# Tuning a minibinder against a phage terminase small subunit

The starting design was a helical minibinder of 70 residues, modelled against a putative P27-family phage terminase small subunit from Bacillota, or possibly one domain of it.

Target: MTELEKLRKKIERAINKQMKEKKIDKHAHYKDLVKDYLSLWDIKNKLIQDIEFRGVSIKWSNGDSQGGYKKNESISELLKVNKQMLTILHDLGIRASDLKVVEEDEEL

Starting design: GEEEEFTEEEREMVEAFPRALRRLYETAREEGESPEEFLREFEEYLEEASDDPAYRRAVLRLLRRILASQ

Modelled complex:
């Protein structure tokens, strides 16, 4: 199991724990939202990898002796995916800090 | 409450969005953009990605915090 796959399962467990505490863990709609969140998390990681590989600018050509550089489309897609993931957490009643898997720094 | 324990490597992977923003900025600078040019372009990315002004402000605050830490 890769480190990314291990982390994915850890995130899933953290979300399911919060849903169980809210007594919504068995509700089909909320279970579908969790699946959507994890699918978007997978996509987010792929978009980040693409940006790291191709950078900010991508060479293009339209076949009419025109060419240049354009923005990497993964940048705006990353922003869209991130927004949708936050929207799902909000719909679940979960703040990102409650998952203990995002930008927070607590000494244990 | 119980908390999931995350290693430093796991936290870095989970915090990938701030790292991606940092990498975007670094890549733009390597390609010759000034910080000001990058911020203007990034605002265009945000406008393209979302019409939610609260989201756009939150992402810009995060980016400015990242740039200030450089």
């Amino acid at each position: 199991m890769t480190e990314l796959e291990k982390l994915r399962k850890k995130i899933e467990r953290a979300i399911n724990k919060q849903m169980k505490e809210k007594k919504i863990d068995k509700h089909a709609h909320y279970k579908d939202l969790v699946k959507d969140y994890l699918s978007l998390w997978d996509i987010k990681n792929k978009l980040i990898q693409d940006i790291e590989f191709r950078g900010v600018s991508i060479k293009w050509s339209n076949g009419d002796s025109q060419g240049g550089y354009k923005k990497n489309e993964s940048i705006s897609e990353l922003l869209k995916v991130n927004k949708q993931m936050l929207t799902i957490l909000h719909d679940l009643g979960i703040r990102a800090s409650d998952l203990k898997v995002v930008e927070e720094d607590e000494e244990l | 409450g119980e908390e999931e324990e995350f290693t430093e490597e796991e936290r870095e992977m989970v915090e990938a969005f701030p790292r991606a923003l940092r990498r975007l900025y670094e890549t733009a600078r390597e390609e010759g953009e000034s910080p000001e040019e990058f911020l203007r372009e990034f605002e265009e990315y945000l406008e393209e990605a979302s019409d939610d002004p609260a989201y756009r402000r939150a992402v810009l605050r995060l980016l400015r915090r990242i740039l200030a830490s450089q």

The binder's second and third helices covered a hydrophobic patch, with Phe17, Ala20, Leu24, Phe42, Tyr45, Leu46 and Ala49 against the target's Ile48, Ile51, Ile75, Leu78 and Leu79. Binder Glu31 hydrogen-bonded to target Ser57 at one edge, while binder Asp52 and Tyr55 met target Lys83 at another. The binder's first helix lay near the target's N-terminus.

All structures, and all verdicts on binding, came from computation rather than measurement. Each trial applied one or more swaps to the reference, meaning the best design up to that point.

## Trial 1: F17Y and Y55L

With F17Y and Y55L together, predicted binding was far weaker, and the starting design remained the reference. Phe17 had rested on the target's Leu78, Leu79 and Asn82, while Tyr55 had hydrogen-bonded to target Asn82 and the nearby backbone. The variant could not be placed reliably. Burying a new hydroxyl or removing a well-partnered one could each have been costly.

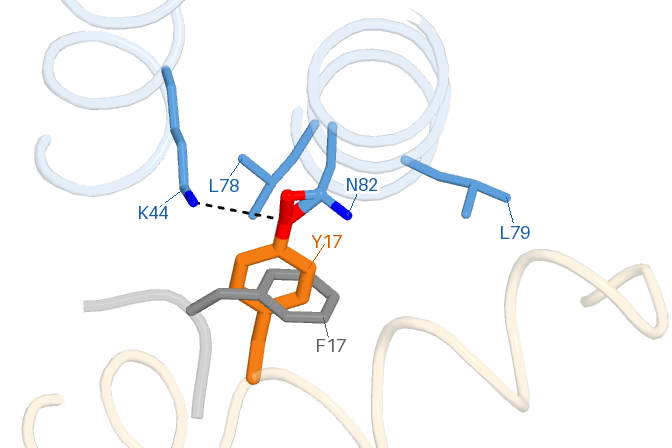
F17Y with target Lys44, Leu78, Leu79 and Asn82; close-ups show the old side chain in gray, the new one in orange and target residues in blue. Here and below, any dashes link polar atoms that lie close in one sampled model; some don't hold up in repeat predictions, and the text doesn't count them.

## Trial 2: E31Q

E31Q was predicted to strengthen binding and became the reference. Glu31 had hydrogen-bonded to target Ser57, whereas Gln31 lay against target Gly55 and bonded to the backbone of Val56. The binder shifted, and its Tyr55 lost the bond to the backbone of target Lys83. A neutral amide can donate as well as accept hydrogen bonds, which may suit this exposed backbone better than a carboxylate.

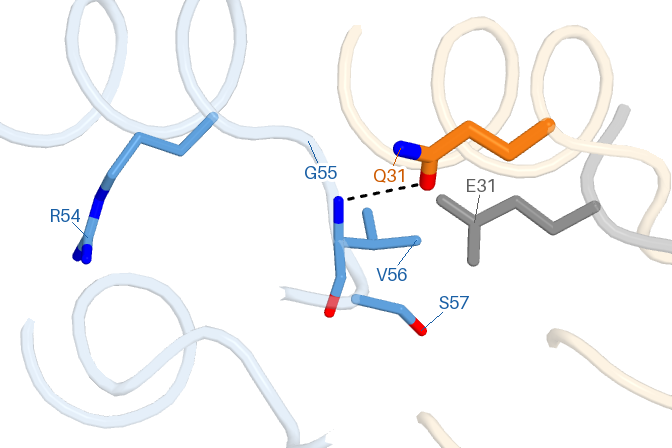
E31Q with target Arg54, Gly55, Val56 and Ser57.

## Trial 3: R11K and Y55R

Computed binding went down sharply with R11K and Y55R, and the pair was dropped. No dependable model of the complex emerged. Arg11 had only grazed target Ser97, so suspicion fell on Y55R, which replaced a well-connected ring with a positive charge beside target Lys83. Neither swap was tested alone.

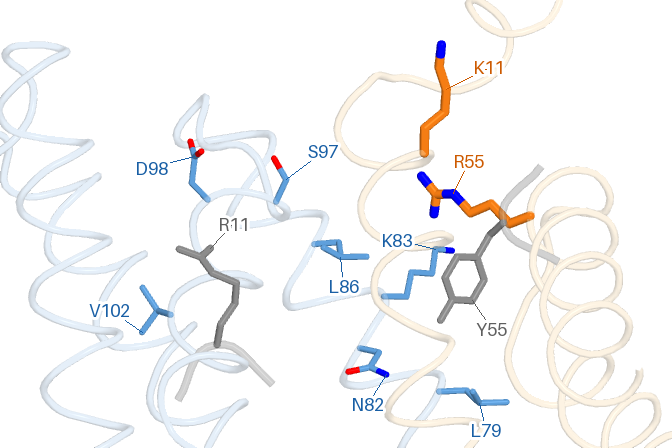
Y55R and R11K with target Leu79, Asn82, Lys83, Leu86, Ser97, Asp98 and Val102.

## Trial 4: A28R

A28R made predicted binding much weaker and was discarded. Ala28 had sat against target Val56, but arginine merely brushed Ser57. The binder moved, and its Gln31 lost its contacts with target Gly55 and Val56. The spot probably had too little room for so long a side chain.

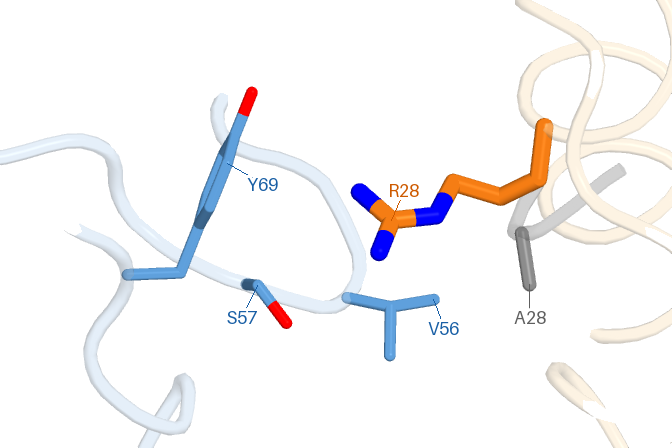
A28R with target Val56, Ser57 and Tyr69.

## Trial 5: A16G and E26R

Pairing A16G with E26R sent computed binding up by a large margin, giving a new reference. Ala16, in a loop, had scarcely reached target Lys44, whereas Gly16 hydrogen-bonded to it through the backbone. Position 26 had no stable contact before or after. The binder also shifted, bringing its Glu15 against target Ala96 and its Glu33 into a hydrogen bond with target Ser57. Glycine's flexibility may have let the loop settle, though the charge reversal could also have contributed.

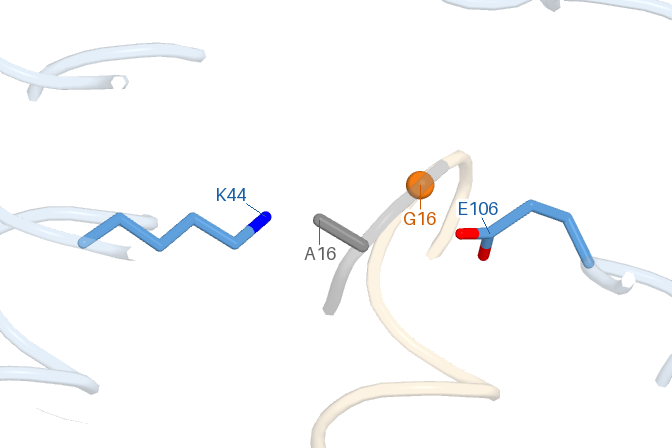
A16G with target Lys44 and Glu106.

## Trial 6: R19G and E33H

Predicted binding was stronger with R19G and E33H, and both were carried forward. Arg19 had only skimmed the target's acidic tail, and glycine likewise made little contact. His33 kept the hydrogen bond to target Ser57 and added packing against Val56. That extra packing was a plausible source of the gain, although the swaps were not separated.

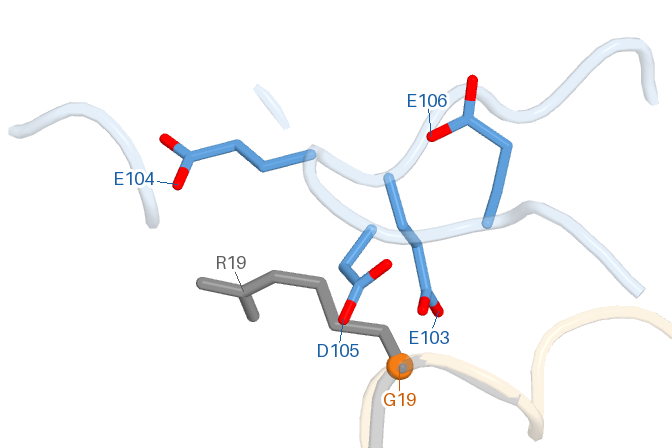
R19G with target Glu103, Glu104, Asp105 and Glu106.

## Trial 7: E12R

E12R left predicted binding essentially unchanged and was not adopted. Glu12 had formed a salt bridge with target Arg95 and hydrogen bonds to Ala96 and Ser97, all of which arginine gave up. Binder Glu15 stepped in to pair with target Arg95 and Ser97, perhaps offsetting the loss.

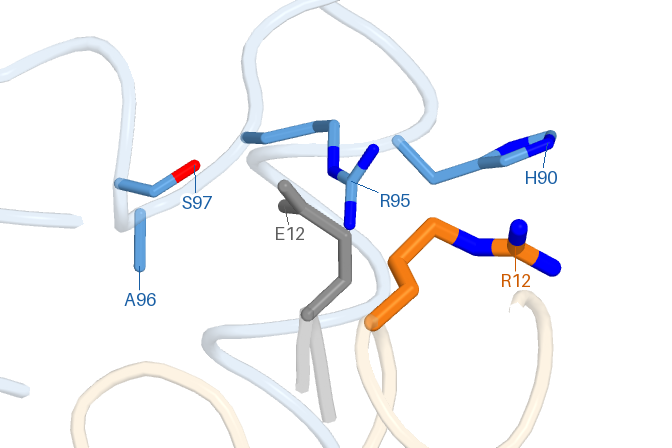
E12R with target His90, Arg95, Ala96 and Ser97.

## Trial 8: L46Y and Y55L

The combination of L46Y and Y55L was predicted to weaken binding, so the reference stood. Tyr46 touched target Leu79, as leucine had. Leu55 still met target Lys83 but lost the packing on Leu86 and the hydrogen bonds to Asn82 and the Leu79 backbone. Leucine's lack of a polar tip offered one explanation, and added bulk at 46 another.

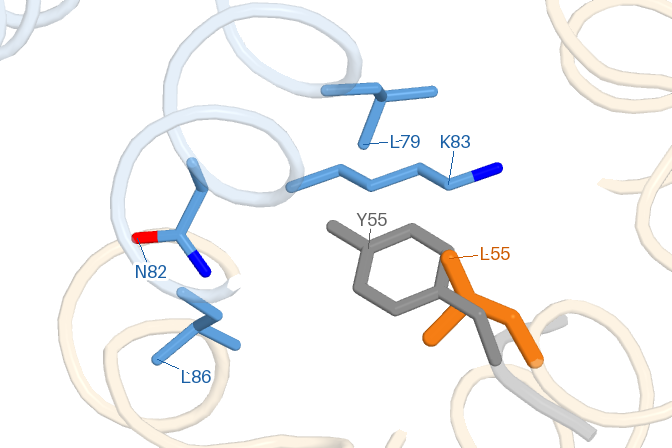
Y55L with target Leu79, Asn82, Lys83 and Leu86.

## Trial 9: E12R and Y45S

Computed binding held level with E12R and Y45S, and neither was kept. Arg12 came close to the like-charged target Arg95, which binder Glu15 again engaged. Ser45 gave up tyrosine's contact with target Lys71 but touched Ile75 and Ser76, suggesting that the ring was dispensable.

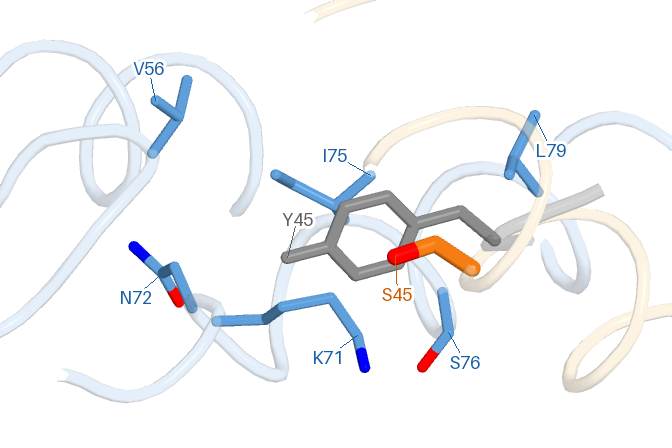
Y45S with target Val56, Lys71, Asn72, Ile75, Ser76 and Leu79.

## Trial 10: D52K

With D52K, computed binding went down, and aspartate was retained. Lys52 still touched target Lys83, but the salt bridge was gone, and binder Glu12 lost its hydrogen bonds to target Ala96 and Ser97. Replacing an attractive charge pair with a repulsive one was the likely cause.

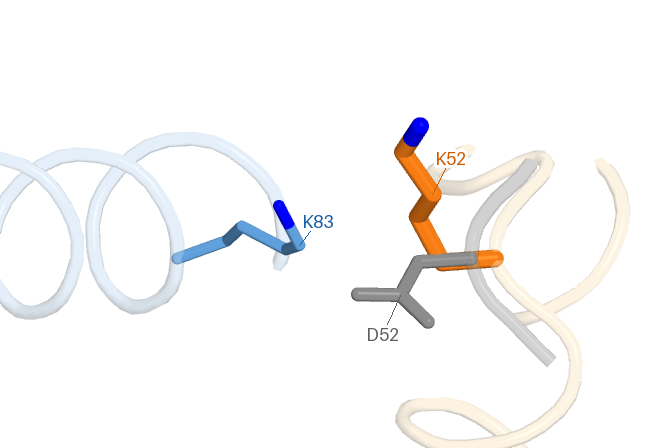
D52K with target Lys83.

## Trial 11: M13L and E30R

M13L and E30R made no appreciable difference to predicted binding, leaving the reference in place. Methionine and leucine both lay just within reach of target Leu86, and position 30 had no lasting contact with either charge. These positions seemed too peripheral for the swaps to matter.

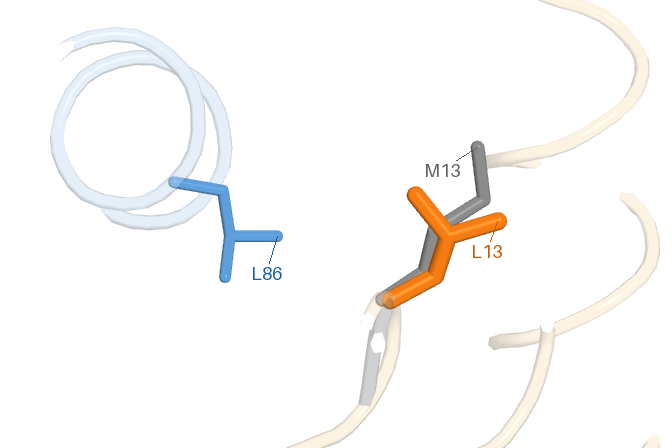
M13L with target Leu86.

## Trial 12: E15W

Predicted binding was about the same with E15W, which was set aside. Glu15 had lain against target Ala96 and Ser97, while tryptophan met Ala96 and Val102. Any gain from the larger ring may have been cancelled as binder Glu12 lost its salt bridge to target Arg95 and binder Tyr55 its bond to the target backbone.

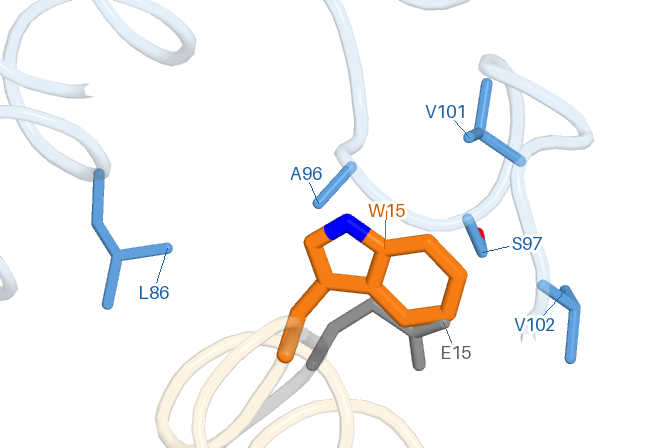
E15W with target Leu86, Ala96, Ser97, Val101 and Val102.

## Trial 13: T27V and Y45S

Combining T27V with Y45S preserved computed binding without displacing the reference. Valine, similar in shape to threonine, kept the contacts with target Gly55 and Val56 and reached Glu52, so the hydroxyl appeared unnecessary. Ser45 again touched target Ile75 and Ser76, while binder His33 let go of target Val56 and Ser57.

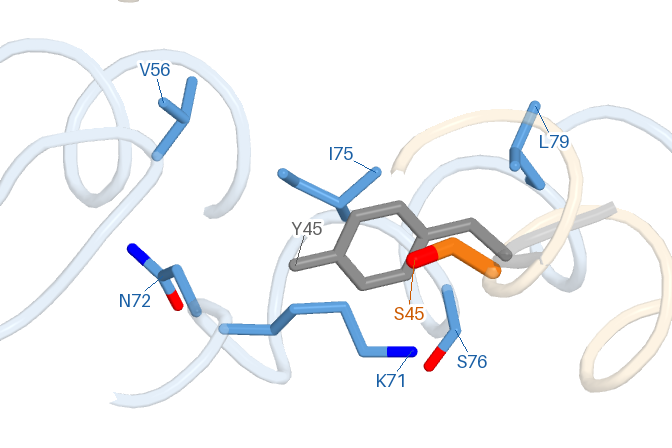
Y45S with target Val56, Lys71, Asn72, Ile75, Ser76 and Leu79.

## Trial 14: A20P and Y45S

A20P with Y45S was predicted to bind about as well as the reference and was not taken further. Proline sat against target Ile48 as alanine had, probably tolerated because it lay near the start of a helix. Ser45 once more traded target Lys71 for Ser76.

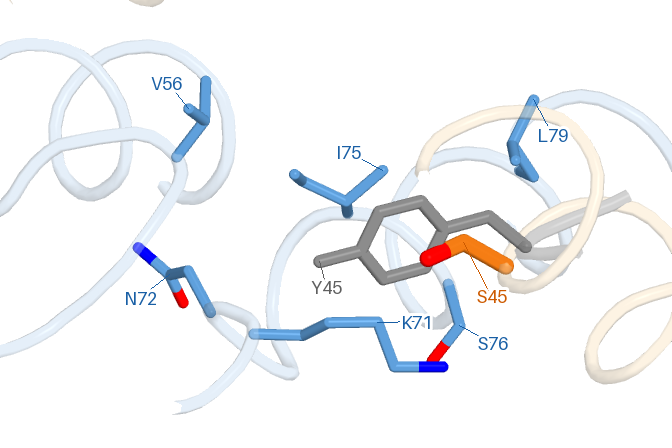
Y45S with target Val56, Lys71, Asn72, Ile75, Ser76 and Leu79.

## Trial 15: A20N

Computed binding stayed flat with A20N, so alanine remained. Asparagine replaced the packing on target Ile48 with glancing contacts to Lys44 and Ile48, and binder Gly16 lost its bond to target Lys44. The contacts did not explain why these losses were tolerated.

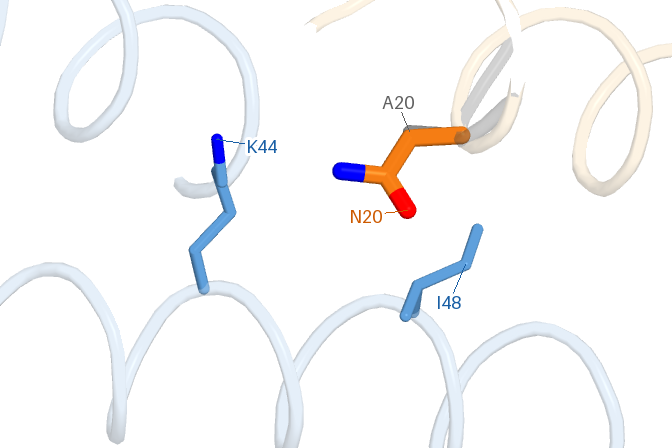
A20N with target Lys44 and Ile48.

## Trial 16: R23N and R26H

Together, R23N and R26H were predicted to weaken binding and were rejected. In the reference, both arginines formed salt bridges with target Glu52, and Arg23 also lay against Ile48. Neither replacement held on to the target, probably because these shorter, largely neutral side chains lacked the reach and charge.

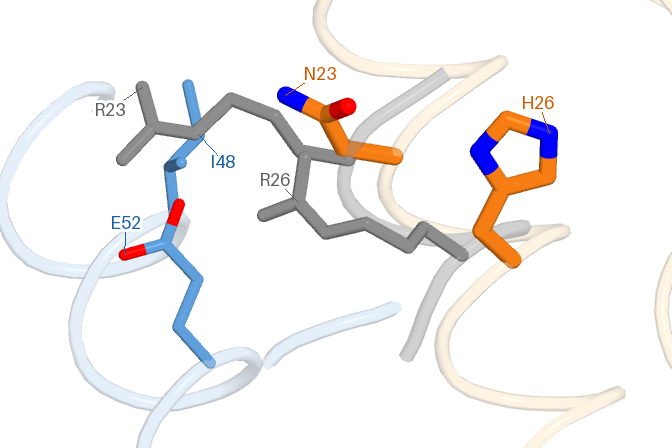
R23N and R26H with target Ile48 and Glu52.

## Trial 17: Y45N and L46Y

Predicted binding was weaker with Y45N and L46Y, and the reference was unchanged. Asn45 kept contact with target Ile75 but not Lys71, and Tyr46 stayed on Leu79. Since serine had been tolerated at 45 and both L46Y variants had declined, tyrosine at 46 was the likelier cause, though it was never tested alone.

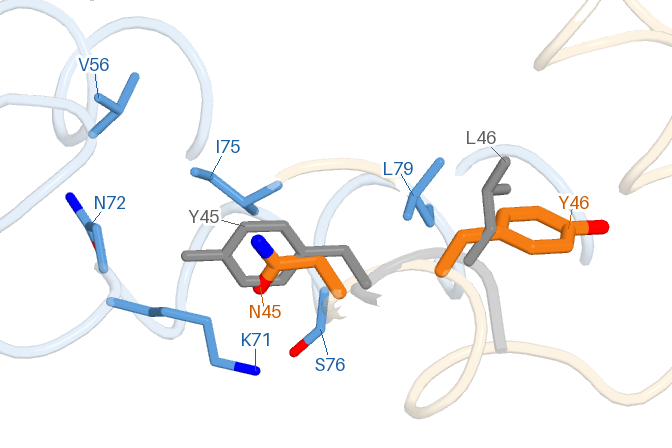
Y45N and L46Y with target Val56, Lys71, Asn72, Ile75, Ser76 and Leu79.

## What this target wants from a binder

The best design came from trial 6 and carried A16G, R19G, E26R, E31Q and E33H. Its interface was modelled with confidence, and its predicted binding was far stronger than the starting design's.

Final design: GEEEEFTEEEREMVEGFPGALRRLYRTAREQGHSPEEFLREFEEYLEEASDDPAYRRAVLRLLRRILASQ

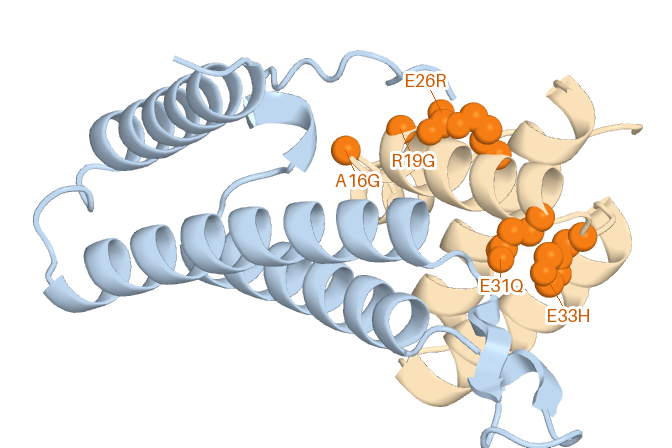
The final complex, with the target in pale blue, the binder in pale orange and side chains that differ from the start as orange spheres.

The predictions favored a hydrophobic center, with binder Phe17, Leu24, Phe42, Leu46 and Ala49 covering the target patch around Ile75, Leu78 and Leu79. Beside it, they favored tyrosine at 55, able both to pack and to hydrogen-bond near target Asn82. Along the target's Gly55 to Ser57, the preferred set was a small residue at binder position 28, a neutral amide at 31 and histidine at 33, with glycine at 16 near target Lys44. The evidence for positions 16, 33 and 55 came only from paired swaps.

At the rim, the models favored complementary charges: binder Asp52 opposite target Lys83, and arginines at 23 and 26 opposite target Glu52. Binder positions 12, 13, 15, 20, 27, 30 and 45 accepted some substitutions without predicted gain. The clearest things to avoid were a long side chain at 28 and a positive charge at 52, followed less certainly by replacing Tyr55, removing both arginines, or putting tyrosine at 17 or 46.